User: The target is a SnoaL-like protein from Actinomycetes.

Target sequence: MNCLHRLMVSHHDHLADWLSEGKPGSFQAFLDAHDPDFSLVTVPGELLDLAALRSGLSRGGGSRPGLRIRISDMTHLIPGVCQFREQHEVDNRVVDMRIVTAVVRDGRVLGLQETARPVAED

Starting binder: SRELRRRLDLRLRRLMRQRRRRHKEFVEIIEVALKNDGGNSPDQVRTIERVFREQQQDWEEFMRRLLRRQ

Predicted structure:
């Protein structure tokens, strides 16, 4: 029953492994987890499809040493739709916090909307 | 300084307008994909649109509060 949680954790672990260590298999697994019709609104407000996401991340392998991504506070809204906190850490220091709403279709991420939140609970 | 705050305010207002346009485009793309899928009821599609809209609105309110603090 926690298929969405496991998918989101795996998806972000693959991304973090790519960005922190440049593992090509992690990048491919990250990309494979998306619906072909994927779209994303990023924190800065960019609308990206899968090709743009791939292109934007393709040179980023190993660019964020020490990066970890943690998923927490997941709410399952309706089947295939969840919202959660996404926390980015570098060397155990929180550097970014986001609220993310995800739509999943056929076990793959169809849509993501990311909005920024305060790094600390202050 | 007053001038720095004005520049930040203008930048934040531009960011909010740009994000509203992108959000609208995004929601339309998702709605079309889900309606064509055949596995989503009209009520499910409406709920998804509402969730995305509320997330966007919460972010806009957060940004307005940030602007007022400066």
């Amino acid at each position: 029953m926690n298929c969405l949680h496991r998918l989101m954790v795996s998806h972000h672990d693959h991304l973090a492994d790519w960005l922190s260590e440049g593992k090509p298999g992690s990048f491919q697994a990250f990309l494979d987890a998306h619906d072909p019709d994927f779209s994303l609104v990023t924190v800065p407000g960019e609308l990206l499809d899968l090709a743009a996401l791939r292109s934007g991340l393709s040179r980023g392998g190993g660019s964020r040493p020490g990066l970890r991504i943690r998923i927490s506070d997941m709410t399952h809204l309706i089947p295939g739709v969840c919202q959660f906190r996404e926390q980015h850490e570098v060397d155990n220091r929180v550097v970014d916090m986001r609220i993310v709403t995800a739509v999943v279709r056929d076990g793959r991420v169809l849509g993501l909307q990311e909005t920024a939140r305060p790094v600390a609970e202050d | 300084s007053r001038e720095l705050r004005r520049r930040l305010d203008l930048r934040l207002r531009r960011l909010m307008r740009q994000r509203r346009r992108r959000h609208k485009e995004f929601v339309e793309i998702i709605e079309v994909a889900l309606k064509n899928d055949g596995g989503n009821s009209p009520d499910q599609v409406r709920t998804i649109e509402r969730v995305f809209r509320e997330q966007q609105q919460d972010w806009e309110e957060f940004m307005r509060r940030l602007l007022r603090r400066q």

Reply: All structures and effects here are computed, and none is measured.

User: In binder helix 1, Ala33 touches target Leu110 and hydrogen-bonds through its backbone to target Arg105. In helix 2, Val51 touches target Leu77. Would A33L/V51I hurt binding?

Reply: No, it should help, and this design becomes the incumbent. Leu33 shifts to target Asp37, while Ile51 stays on target Leu77. The larger isoleucine may fit that hydrophobic spot better, but neither swap is tested alone.

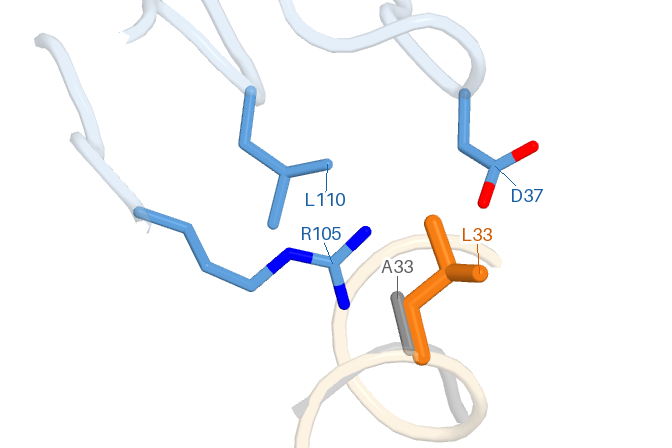
A33L near target Asp37, Arg105 and Leu110, with the old side chain gray, the new orange and the target blue. The close-ups each come from a single predicted structure, whose polar contacts are dashed; the text counts only contacts that most of the models share.

User: Binder Arg19 hydrogen-bonds to the target backbone at Thr42, Val43 and Glu114, and Phe62 rests on target Pro118. With R19Q/F62Y, would binding stay the same?

Reply: No, it is predicted to fall sharply. Gln19 bonds only to target Gly45, while Tyr62 adds target Arg117. The lost backbone bonds may matter in this design.

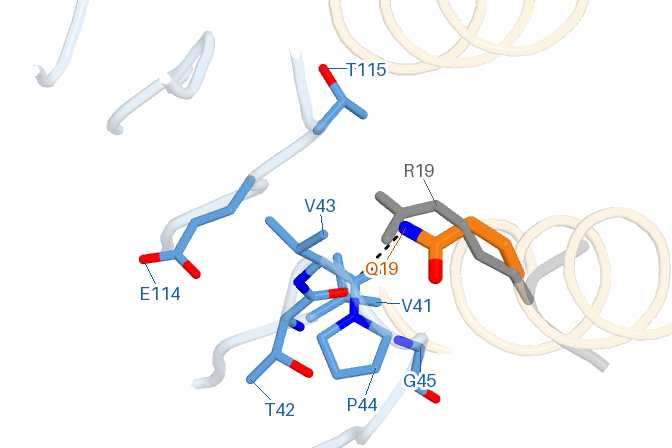
R19Q near target Thr42, Val43, Gly45 and Glu114.

User: Binder Asp37 forms a salt bridge with target Arg105. Which way does binding move with R19E/D37S, which also replaces the backbone-bonding Arg19?

Reply: Steeply downward in the prediction, with no reliable pose. Glutamate cannot donate arginine's hydrogen bonds, and serine lacks the bridge's charge, so either could contribute.

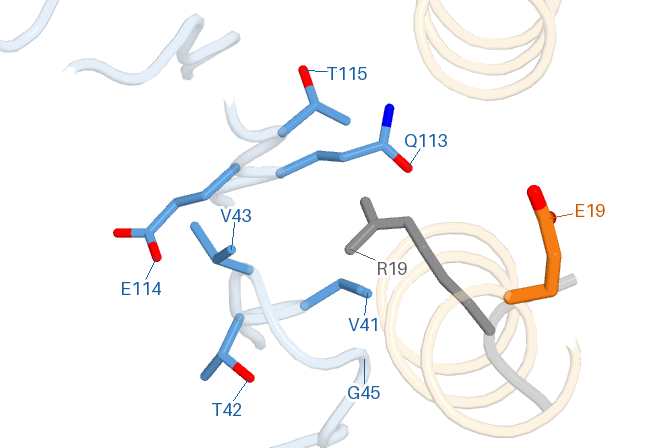
R19E overlaid on the incumbent's pose, near target Thr42, Val43 and Glu114.

User: Binder Leu33 touches target Asp37. Does R19Q/L33A, again changing Arg19, tend to improve or spoil binding?

Reply: It is predicted to spoil it badly. Ala33 regains target Arg105 and Leu110, but Gln19 bonds only to target Gly45. Binder Asp37 also sits near the like-charged target Asp106, so the cause is uncertain.

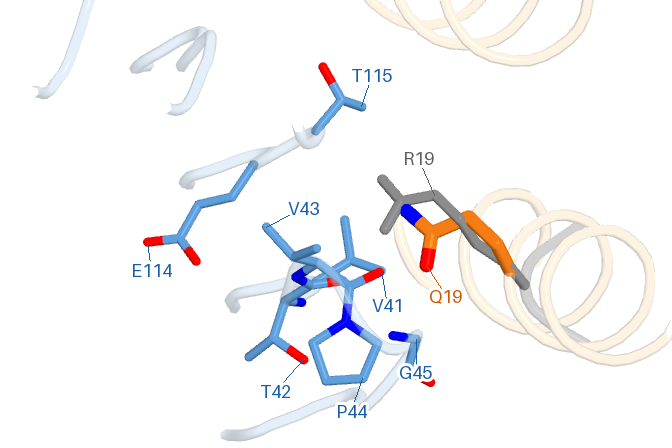
R19Q near target Thr42, Val43, Gly45 and Glu114.

User: Binder Phe26 lies across target Ser39 to Val41, Leu47 and Gly111 to Gln113. Binder Gln55 hydrogen-bonds to target Ile99, Thr101, Gln113 and Thr115. Does F26E/Q55K weaken binding?

Reply: Yes, the prediction is much weaker, with no trustworthy placement. Glutamate probably suits the largely nonpolar patch poorly, and lysine cannot both donate and accept hydrogen bonds as glutamine does.

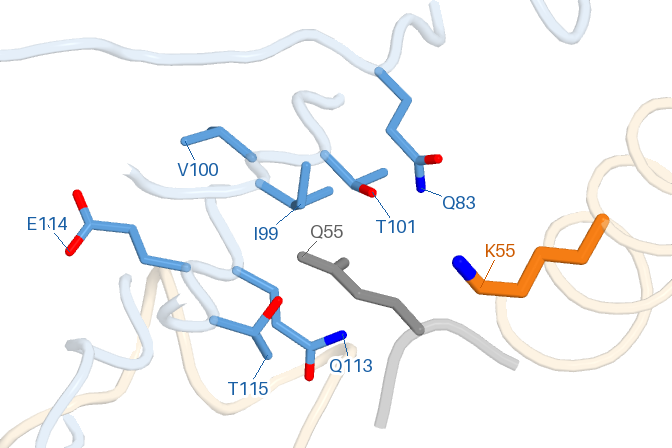
Q55K overlaid on the incumbent's pose, near target Ile99, Thr101, Gln113 and Thr115.

User: Binder Ile48 nestles against target Ile78 and Val81, while binder Asp37 pairs with target Arg105. Would D37Q/I48F hurt?

Reply: Yes, it's predicted to hurt greatly, leaving the pose uncertain. Glutamine removes the charge pairing, and phenylalanine may be too bulky for isoleucine's place.

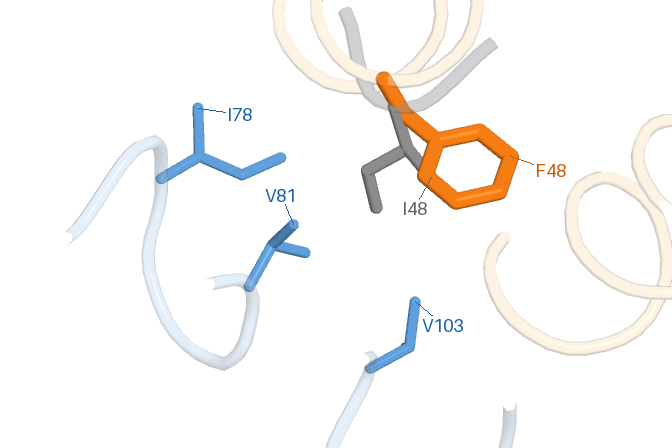
I48F near target Ile78, Val81 and Val103.

User: Binder Trp59 leans on target Thr115, one turn beyond Gln55 and its hydrogen bonds. Would Q55N/W59F leave binding unchanged?

Reply: No, a large decrease is expected, and no dependable pose emerges. Asparagine keeps the amide but may be too short to reach the same partners. The smaller ring's effect cannot be separated out.

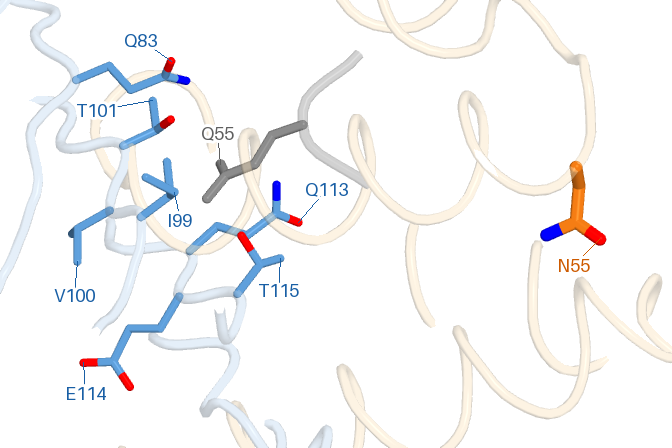
Q55N overlaid on the incumbent's pose, near target Ile99, Thr101, Gln113 and Thr115.

User: Binder Ile29 only grazes target Ser39 and Leu47. What direction does binding take with I29T/D37I, which also changes the partner of target Arg105?

Reply: Far downward, as modelled. Thr29 makes no lasting contact, and Ile37 touches target Arg105 without a salt bridge. Losing that attraction is a plausible cause, though threonine is also a poorer helix former.

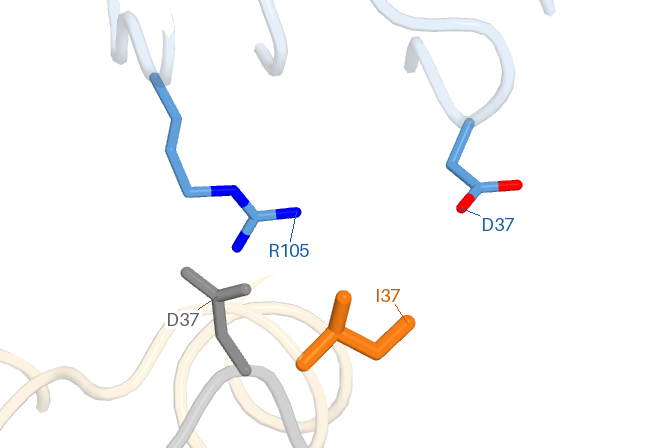
D37I near target Asp37 and Arg105.

User: Binder Phe26 covers its broad strand patch, and Ile51 meets target Leu77. Does F26L/I51V improve or spoil binding?

Reply: It is expected to spoil it. Leu26 loses target Leu40, Gly111 and Leu112, although Val51 adds target Thr101. Binder Ile30 and Ile48 lose contact with target Leu110 and Ile78, respectively, suggesting that the smaller pair seats the helices less well.

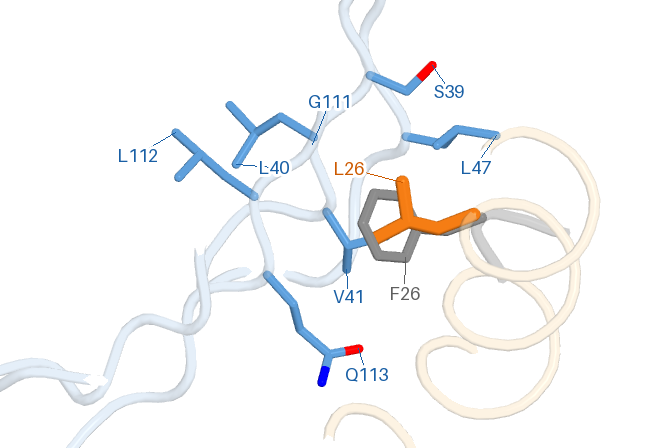
F26L near target Ser39, Val41, Leu47 and Gln113.

User: Binder Leu34 sits against target Leu110, and Arg19 holds the target backbone. Does R19Q/L34P make a weaker binder?

Reply: Yes, far weaker by prediction, with no clear pose. Proline probably distorts helix 1, on top of any cost from replacing arginine.

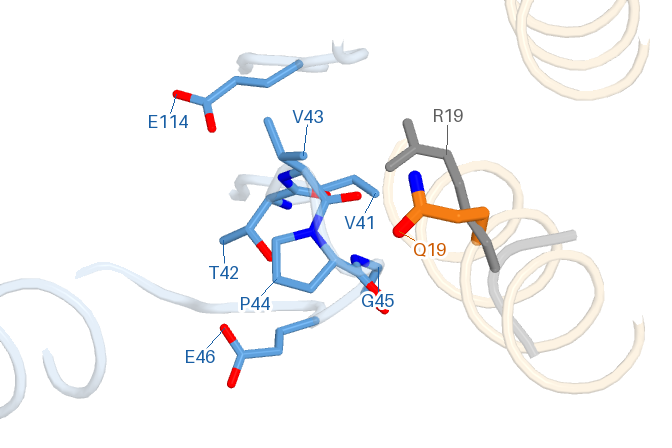
R19Q overlaid on the incumbent's pose, near target Thr42, Val43 and Glu114.

User: Unlike Arg19, binder Arg65 in helix 2 has no stable target contact. Would R19I/R65D hurt?

Reply: Yes, it should hurt considerably. Ile19 touches target Pro44 but cannot form side-chain hydrogen bonds, and Asp65 remains uninvolved. Binder Gln55 also trades a bond to target Gln113 for one to Gln83. These altered bonds may explain the drop.

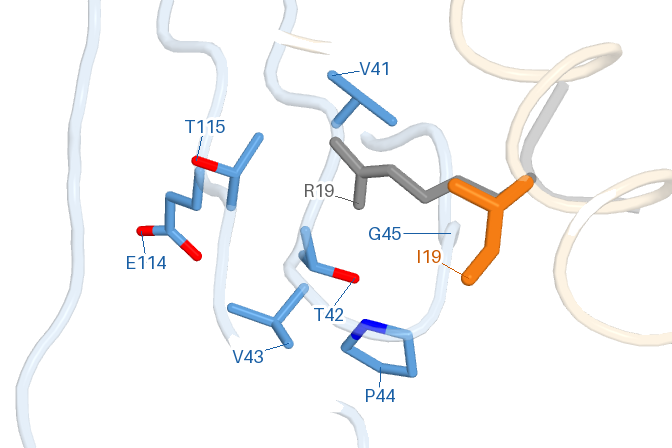
R19I near target Thr42, Val43, Pro44 and Glu114.

User: Binder His23 hydrogen-bonds to target Gln113, and Thr47 touches target Ile78. With H23S/T47Y, would binding hold steady?

Reply: No, it should fall a long way, and the binder's position becomes uncertain. Serine may not reach its partner, while tyrosine may crowd the interface.

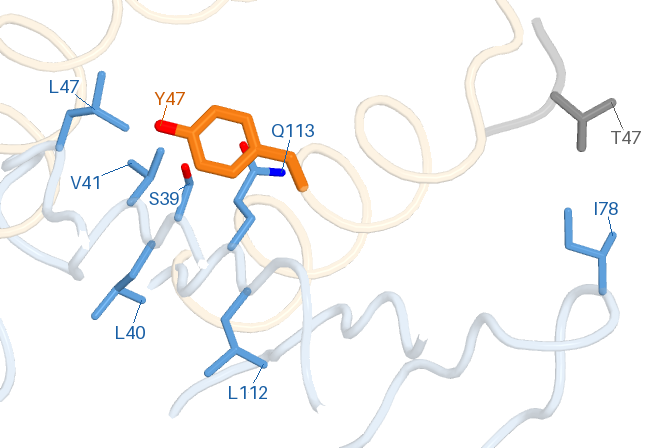
T47Y overlaid on the incumbent's pose, with target Ile78, Leu47 and Gln113.

User: Binder Leu33 contacts target Asp37, and Trp59 contacts target Thr115. Which way does L33A/W59H move binding?

Reply: Upward in the prediction, making this the incumbent. Ala33 recovers target Arg105 and Leu110. His59 keeps target Thr115 and hydrogen-bonds to the backbone of target Ala116, while binder Arg19 gains a bond to target Gln113. A compact polar ring may suit this strand's end, though the swaps share the credit.

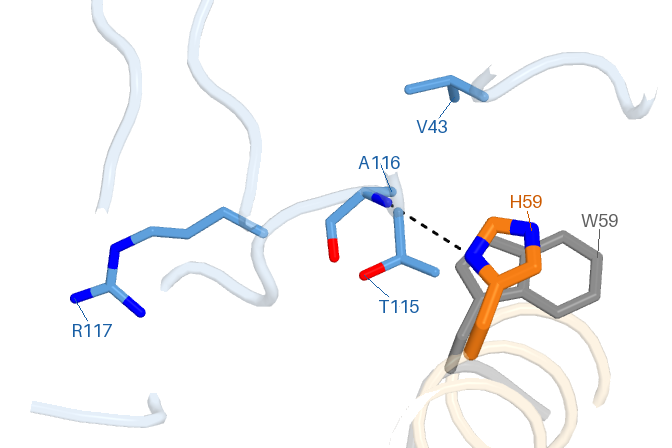
W59H near target Thr115, Ala116 and Arg117.

User: Binder Arg19 now has that extra bond, and Phe62 touches target Ala116 and Pro118. Does R19Q/F62Y improve or spoil this incumbent?

Reply: It seems to do neither in the prediction, so the incumbent stays. Gln19 merely touches target Pro44 and Gly45, and Tyr62 keeps both contacts. The same pair was very costly earlier, so arginine's importance apparently depends on the surrounding design.

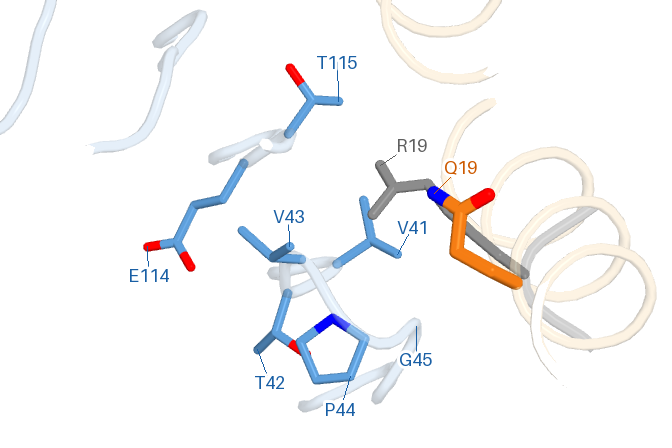
R19Q near target Val43, Pro44, Gly45 and Glu114.

User: Binder Phe26 still spans the target strands, with Ile29 brushing target Ser39 and Leu47. Does F26H/I29R weaken binding?

Reply: Yes, it is predicted to be much weaker, with no convincing pose. Two polar replacements beside target Leu47 may be more than this patch tolerates.

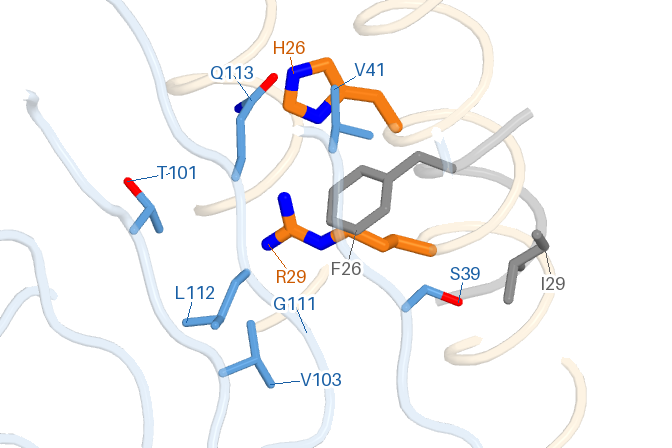
F26H/I29R overlaid on the incumbent's pose, near target Ser39, Val41 and Gln113.

User: Binder Arg13 in helix 1 makes no persistent target contact, whereas Phe26 has its broad patch. Would R13K/F26H hurt?

Reply: No, it likely has no real effect, and the incumbent stays. Lys13 remains uninvolved. His26 keeps much of the ring's packing and hydrogen-bonds to target Ser39, while binder Ile29 meets target Leu47. This suggests that the previous loss came from Arg29 or its combination with histidine.

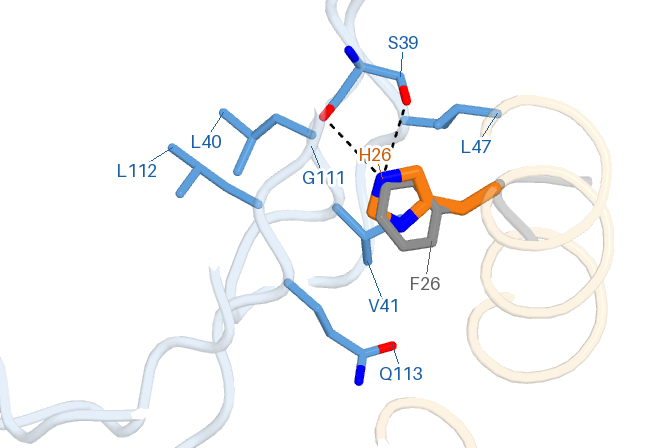
F26H near target Ser39, Leu40, Val41, Leu47 and Gln113.

User: Which design is best overall, and what does this target want?

Reply: The best carries V51I/W59H, with Ala33 restored, and is predicted to bind far better than the start.

Final binder: SRELRRRLDLRLRRLMRQRRRRHKEFVEIIEVALKNDGGNSPDQVRTIERIFREQQQDHEEFMRRLLRRQ

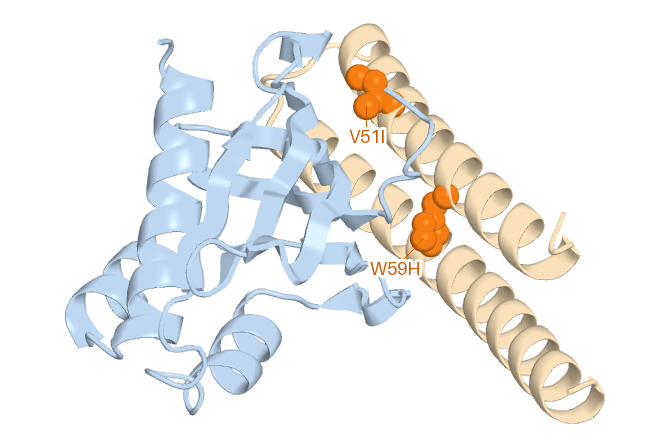
The final complex, with the target pale blue, the binder pale orange and side chains that differ from the start as orange spheres.

In binder helix 1, the predictions favor a flat ring at 26 over the target strands, either phenylalanine or, with Ile29 present, histidine. Ile30, Ala33 and Leu34 cover target Leu110. They also favor keeping Arg19 for its backbone bonds, although glutamine is tolerated in one setting, along with His23 facing target Gln113 and Asp37 beside target Arg105.

In helix 2, they favor Thr47, Ile48 and Ile51 against the hydrophobic patch of target Leu77, Ile78 and Val81. Phe52 packs on the target strands, Gln55 supplies an amide long enough to bond across them, and His59 reaches the target backbone at Ala116.

Because swaps come in pairs, the cautions are inferences. The predictions disfavor charge at binder positions 26, 29 or 55, a shorter amide at 55, large rings at 47 or 48, proline at 34, and loss of the acid at 37.